Designing a nanobody against a DUF4442 protein

The target is a DUF4442 domain-containing protein from Lunatimonas, possibly just one domain of it. The site is mostly helical, mixing hydrophobic and basic side chains, with some strand residues alongside. All structures and effects on binding here come from computer modelling, not measurement.

Target: MTTKSKLMNPIQEKFARNMMNPLKFRWFLLTKLPSVLFWGVKVNRLDQSYCELSLPYRWSTKNPFRSIYFAALSGTAELASGILCMLHLTGTGSFSMLVTGFEANFYKKATGTTRFICKDGDKLRAMLNTLKEPGQTATFIMEVVGLNAEGNSIGAFKLTWSFKKKG

Starting nanobody: QVQLQESGGGLVQAGGSLRLSCAASGTTSSIAGMGWYRQAPGKERELVAGITSRGFTLYADSVKSRFTISRDNAKNTVYLQMNSLKPEDTAVYYCAAVGRDKFAPPYWGQGTQVTVSS

Here is the predicted structure of the unmutated complex.
């Protein structure tokens, strides 16, 4: 049933281990995405198919209405999809990626630690495999759900990623 | 390309100090951060300390208050001051440089041995 690490090559396995290591993830954020570091985002689980991040309610993420600021929610959702993209592209040198669209619907206030889950890793891999010739491009919509501690959806996010096969 | 040269390792008694140096050369303007990793026999390589090009630092919990990472921008050199050394700090210490390109792997030095005897 679970096919996570067995479907990843060694470079991808190392990337996933590094992102799930708290110190190495904080180092990645400090060097690449320092704003997200200040929000306190953590990686709970990452494999070929699945990425789950957590975002706490704290001084750096709060808004004036005692809930999490929408930009922190949105950026964390984007990162959940983006980490899956980076996992599938690590070590390839063959692609570029860029977020080109963002859609969010917010259903409930996020008043505590919120989880962000993207499950589109296998579909992403399948789509990337169709890009065979340099210069080919494609867009791919990745869906992220935000869940509160009770498991209820606080929001749903669609991230449009654009990919270009380079070599 | 970035080349890294470590120095400063050696044998020291527990409670002693060592200062490691890592000089970077090549396309150093592409470096977003530099750090020290260590690897003891039979263990995975672990991040010990890191410093960004703008001077922000972080440390592994096991070395906080005992180790200090610093940089000399003019020399493109990063230092790791290791105080109050313990036998469990014994490892090969590697300097690494992380570029701004999110897909490029880190650059690694050759490693320098640190051995802490009781």
């Amino acid at each position: 049933m679970t096919t996570k690490s067995k479907l990843m090559n060694p470079i991808q396995e190392k990337f996933a281990r590094n992102m799930m290591n708290p110190l190495k993830f904080r180092w990645f954020l400090l060097t690449k995405l320092p704003s997200v570091l200040f929000w306190g985002v953590k990686v709970n689980r990452l494999d070929q198919s699945y990425c789950e991040l957590s975002l706490p309610y704290r001084w750096s993420t709060k808004n004036p209405f005692r809930s999490i600021y929408f930009a922190a929610l949105s950026g964390t959702a984007e990162l959940a999809s983006g980490i899956l993209c980076m996992l599938h592209l690590t070590g390839t040198g063959s692609f570029s990626m860029l977020v080109t669209g963002f859609e969010a619907n917010f259903y409930k206030k996020a008043t505590g630690t919120t989880r962000f889950i993207c499950k589109d890793g296998d579909k992403l891999r399948a789509m990337l495999n169709t890009l065979k010739e340099p210069g080919q491009t494609a867009t791919f919509i990745m869906e992220v759900v935000g869940l509160n501690a009770e498991g209820n959806s606080i929001g749903a996010f669609k991230l449009t990623w654009s990919f270009k096969k380079k070599g | 390309q970035v080349q890294l040269q470590e120095s400063g390792g050696g044998l020291v008694q527990a409670g002693g100090s060592l200062r490691l140096s890592c000089a970077a050369s090549g396309t150093t303007s592409s470096i977003a951060g530099m750090g020290w990793y260590r690897q003891a026999p039979g263990k995975e390589r672990e991040l010990v300390a890191g410093i960004t090009s703008r001077g922000f630092t972080l440390y592994a919990d096991s070395v906080k208050s005992r180790f200090t990472i610093s940089r000399d921008n003019a020399k493109n050199t990063v230092y790791l001051q290791m105080n109050s050394l313990k036998p469990e700090d014994t490892a090969v210490y590697y300097c690494a440089a992380v570029g701004r390109d999110k897909f490029a792997p880190p650059y690694w030095g050759q490693g320098t041995q640190v051995t802490v005897s009781s």

Numbering is sequential along each chain, not by an antibody scheme. Initially, the binder's framework Glu44 forms a salt bridge with target Arg17, and Leu47 rests against target Leu23 and Trp27. CDR2 covers the target's Leu23-to-Leu30 stretch, while CDR3 reaches target Lys32, Met86, Leu89 and Met97. Every change below is in the binder.

Thr57Ile with Leu58Phe, both in CDR2, is predicted to be strongly deleterious. Thr57 only grazes target Leu30, but Leu58 sits against target Leu23, Arg26 and Trp27. An aromatic ring may fit poorly there, though the variant has no reliable pose to inspect. The starting design remains the running best.

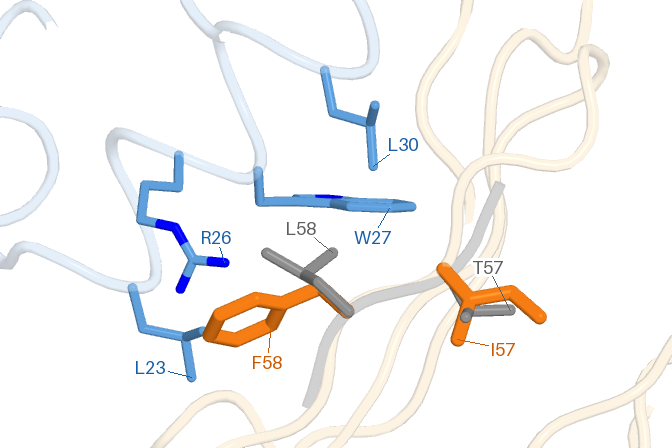
Leu58Phe and Thr57Ile overlaid on the earlier pose near target Leu23, Arg26, Trp27 and Leu30, with old side chains gray, new ones orange and target residues blue. Throughout, dashed lines are the polar contacts of just the one model drawn; some don't hold up in repeat predictions, and the text doesn't count them.

With Gly33Asn in CDR1 plus Arg100Ser and Phe103Leu in CDR3, the modelled interaction gets much weaker and no convincing complex forms. Gly33 lies at the edge of target Trp27 and Thr31, Arg100 brushes target Lys32, and Phe103 nestles against target Met86, Leu89 and Met97. The responsible change cannot be singled out.

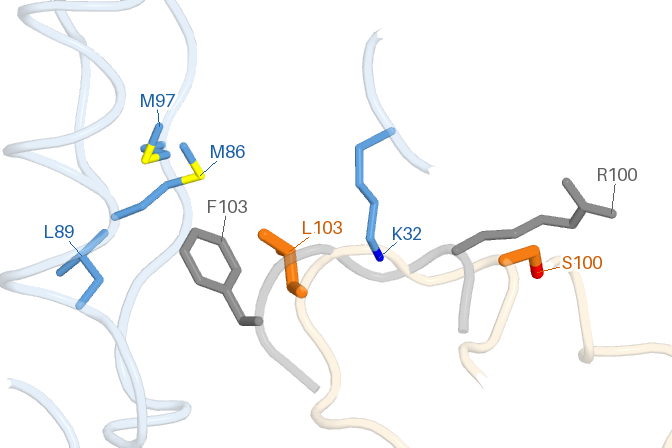
Phe103Leu and Arg100Ser overlaid on the earlier pose beside target Lys32, Met86, Leu89 and Met97.

Phe56Ile in CDR2 is predicted to be neutral. Isoleucine leans on target Leu30 as phenylalanine does, suggesting that this contact needs no ring. Elsewhere, binder Lys102 loses touch with target Met97. The change is not kept.

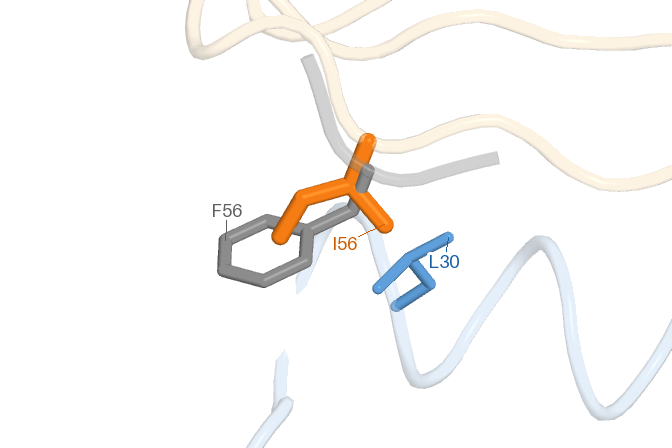
Phe56Ile next to target Leu30.

Combining Ile51Pro and Leu58Phe in CDR2 with Val98Leu in CDR3 is expected to reduce affinity, and the pose becomes uncertain. Ile51 and Val98 only skim target Trp27, with Val98 also near target Thr31 and Lys32. Losing Leu58 is again a suspect, but proline could also distort the start of CDR2.

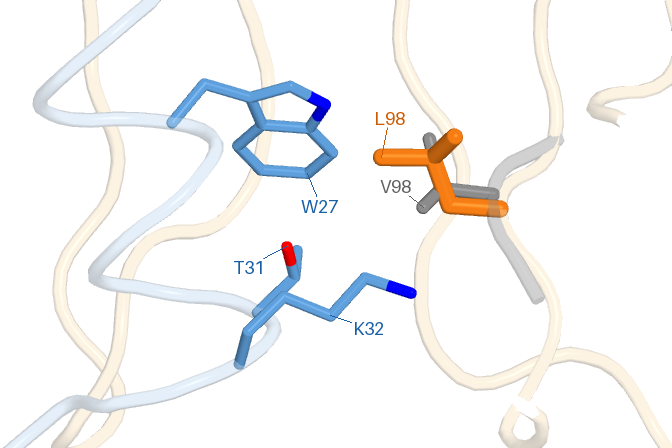
Val98Leu overlaid on the earlier pose near target Trp27, Thr31 and Lys32.

For the CDR2 changes Gly50Met, Thr57Phe and Leu58Ile, the prediction is strongly deleterious. No dependable pose emerges. Gly50 lies just beside target Trp27, where a side chain may lack room, and isoleucine at 58 branches closer to the backbone than leucine, which could spoil the fit around target Leu23.

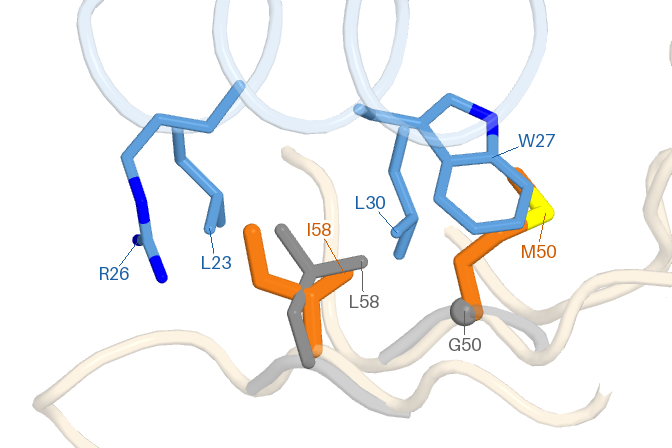
Leu58Ile and Gly50Met overlaid on the earlier pose by target Leu23, Arg26, Trp27 and Leu30.

Gly50Glu together with Phe103Ile is expected to reduce affinity sharply, leaving the nanobody without a clear placement. Glutamate would bring bulk and charge near target Trp27, while isoleucine reshapes the contact with target Met86, Leu89 and Met97. Either could matter.

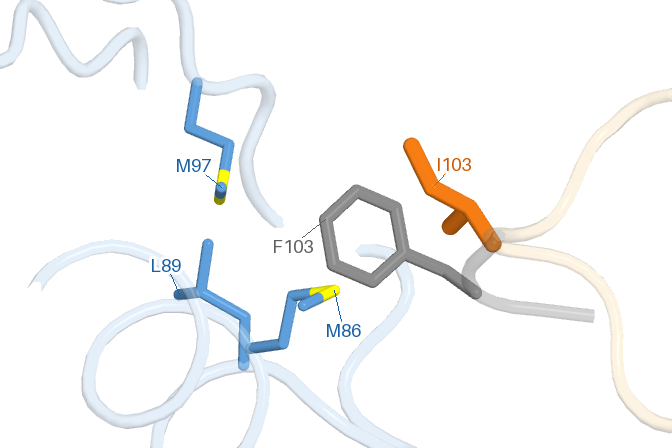
Phe103Ile overlaid on the earlier pose against target Met86, Leu89 and Met97.

Pairing Gly50Phe with Lys102Tyr makes the modelled interaction far weaker, again without a trustworthy pose. Tyrosine replaces a flexible CDR3 chain lying along target Met86 and Met97. Still, Gly50 recurs in these setbacks, hinting that space beside target Trp27 is tight.

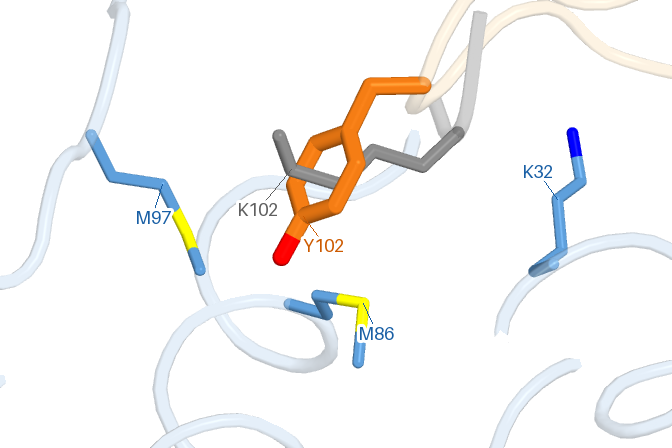
Lys102Tyr overlaid on the earlier pose near target Lys32, Met86 and Met97.

Met34Ile in CDR1 is predicted to be strongly beneficial, and becomes the running best. Both residues make only glancing contact with target Trp27, so contacts do not explain the gain. Position 34 usually points into a nanobody's core, where isoleucine might steady the loops.

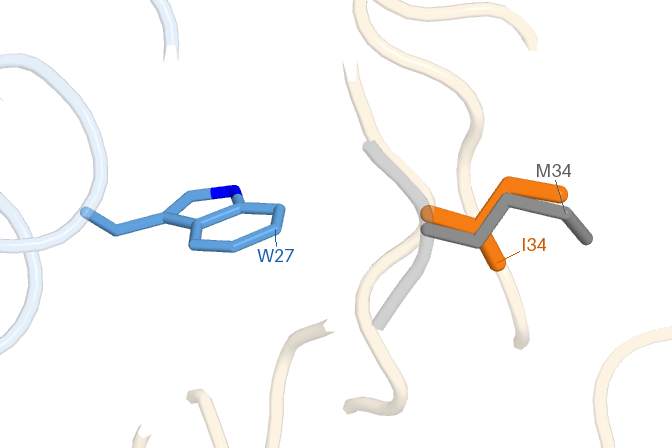
Met34Ile near target Trp27.

Ile51Trp plus Phe56Trp is expected to reduce affinity greatly. Ile51 has little contact with target Trp27, Phe56 lies against target Leu30, and the variant cannot be placed reliably. The large indole rings may overcrowd CDR2.

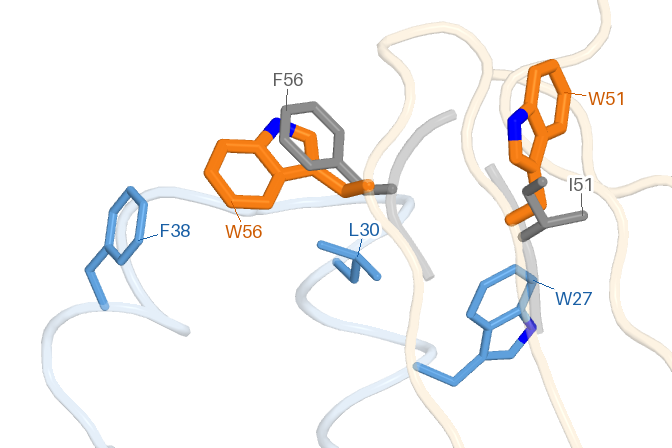
Phe56Trp and Ile51Trp with target Trp27, Leu30 and Phe38.

With Ala32Leu in CDR1 and Phe103Leu, the modelled interaction gets stronger, and both are carried forward. Ala32 merely brushes target Thr31, whereas Leu32 settles against target Lys32, plausibly along its hydrocarbon stem. Leu103 keeps target Met86 and Leu89 but gives up Met97. Neither change earns the credit alone, but leucine evidently can serve at 103, which casts suspicion on its earlier partners, Gly33Asn and Arg100Ser.

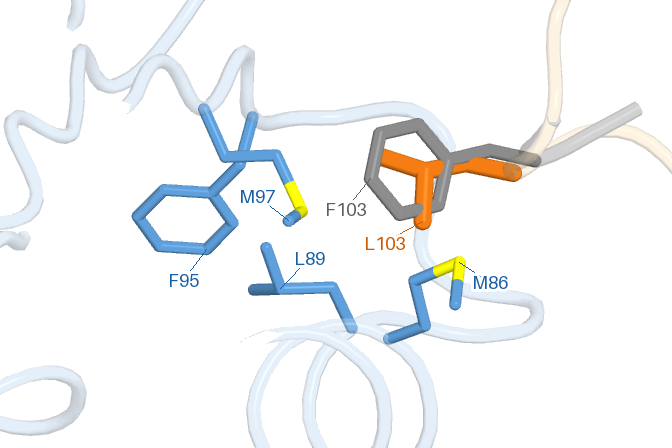
Phe103Leu with target Met86, Leu89, Phe95 and Met97.

Gly50Ala with Leu58Glu is predicted to be highly deleterious, with no credible pose. In the running best, Leu58 touches target Leu23, Arg26 and Leu30, so glutamate puts a charge between leucines, even with an arginine nearby. Alanine adds just a methyl group near target Trp27, and its own effect cannot be separated.

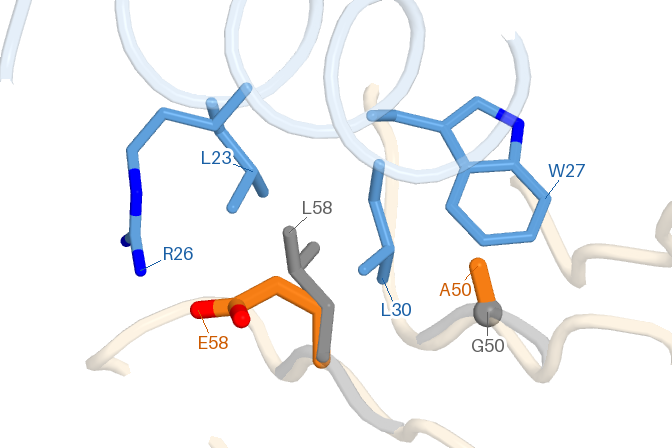
Leu58Glu and Gly50Ala overlaid on the earlier pose at target Leu23, Arg26, Trp27 and Leu30.

Gly33Leu, Ile34Gly and Gly99Asp together make the modelled interaction much weaker. Leu33 loses glycine's light contact with target Trp27 and Thr31, while Gly34 stays marginally near Trp27. In CDR3, Asp99 retains the backbone hydrogen bond to target Lys32, and binder Lys102 gains one. However, binder Leu32 comes off target Lys32 and Lys102 leaves target Met86. Removing the side chain at 34 may unsettle the loops.

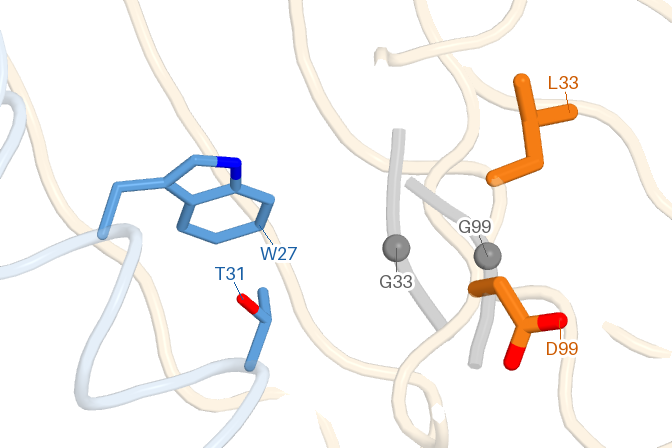
Gly99Asp and Gly33Leu near target Trp27 and Thr31.

The combination of Ser30Ile, Phe56Arg and Gly99Val comes out neutral in the prediction and is not adopted. CDR1 position 30 makes no lasting target contact either way. Arg56 still lies against target Leu30, probably through its aliphatic portion, and Val99 preserves the backbone bond to target Lys32. Binder Lys102 loses target Met86.

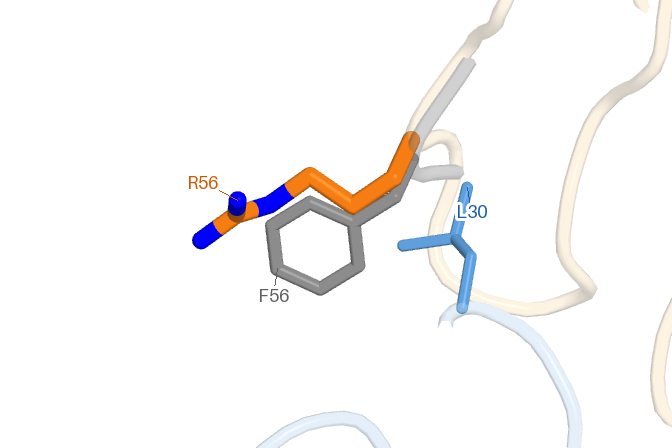
Phe56Arg beside target Leu30.

Reverting with Ile34Met is predicted to be deleterious, so isoleucine stays. Position 34 still hardly reaches target Trp27, and binder Thr52 actually gains contact with that ring. The preference for isoleucine thus holds in a second background, probably for reasons internal to the nanobody.

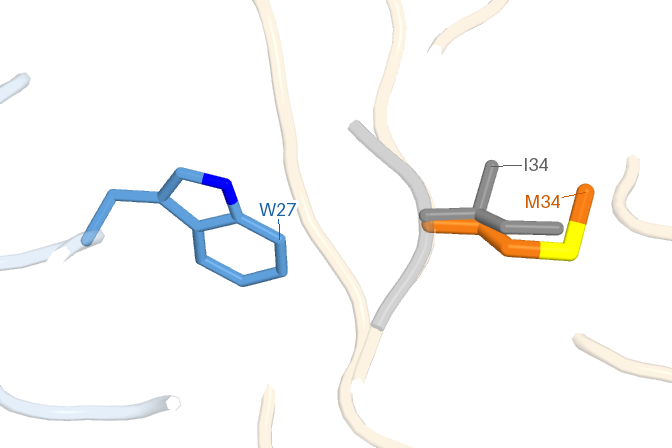
Ile34Met near target Trp27.

Leu32Glu, Gly99Val and Lys102Ile are jointly expected to enhance affinity, and all are kept. Glu32 trades leucine's close contact with target Lys32 for a light touch on Thr31 and Lys32, though its charge may suit that lysine. Val99 keeps the backbone hydrogen bond to target Lys32, and binder Arg100 adds another. Ile102 meets target Phe28 and Met86, where lysine met Met86 and Met97. A nonpolar side chain plausibly suits this patch, but no change is isolated.

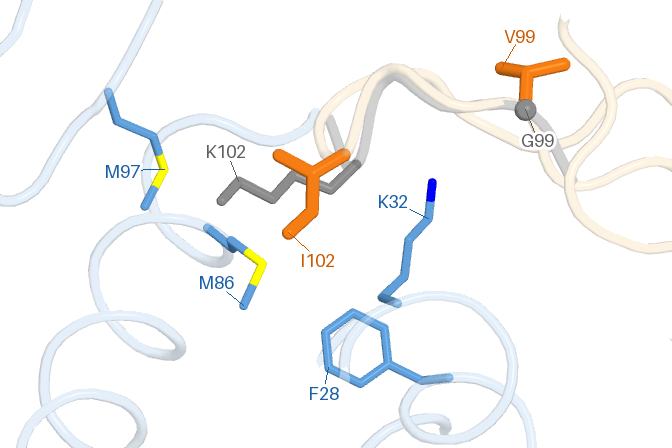
Lys102Ile and Gly99Val with target Phe28, Lys32, Met86 and Met97.

That variant is the overall best, with a confidently modelled interface and far stronger predicted binding than the start. Its net changes are Ala32Glu, Met34Ile, Gly99Val, Lys102Ile and Phe103Leu.

Final nanobody: QVQLQESGGGLVQAGGSLRLSCAASGTTSSIEGIGWYRQAPGKERELVAGITSRGFTLYADSVKSRFTISRDNAKNTVYLQMNSLKPEDTAVYYCAAVVRDILAPPYWGQGTQVTVSS

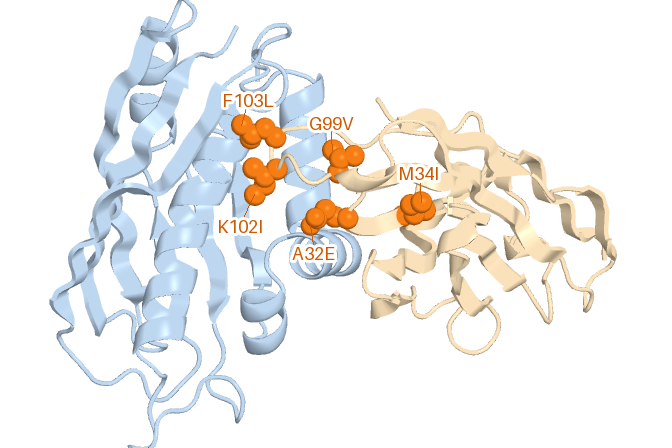
The final complex, with the target pale blue, the binder pale orange and side chains that differ from the start as orange spheres.

The predictions favor hydrophobic coverage of this target, supported by polar anchors. Binder Leu47 and Leu58 cover the helix around target Leu23, Thr52 and Phe56 meet target Leu30, and the aliphatic Ile102 and Leu103 together cover target Phe28, Met86, Leu89 and Met97. Binder Glu44 pairs with target Arg17, while backbone hydrogen bonds link binder Arg45 to target Lys24 and binder 99 and 100 to target Lys32. Isoleucine at binder 34 is the best-supported single choice, and position 56 appears to accept isoleucine or arginine too. The predictions argue against replacing binder Gly33, Gly50, Ile51, Thr57 or Leu58: every variant doing so fares worse, although each also carries other changes.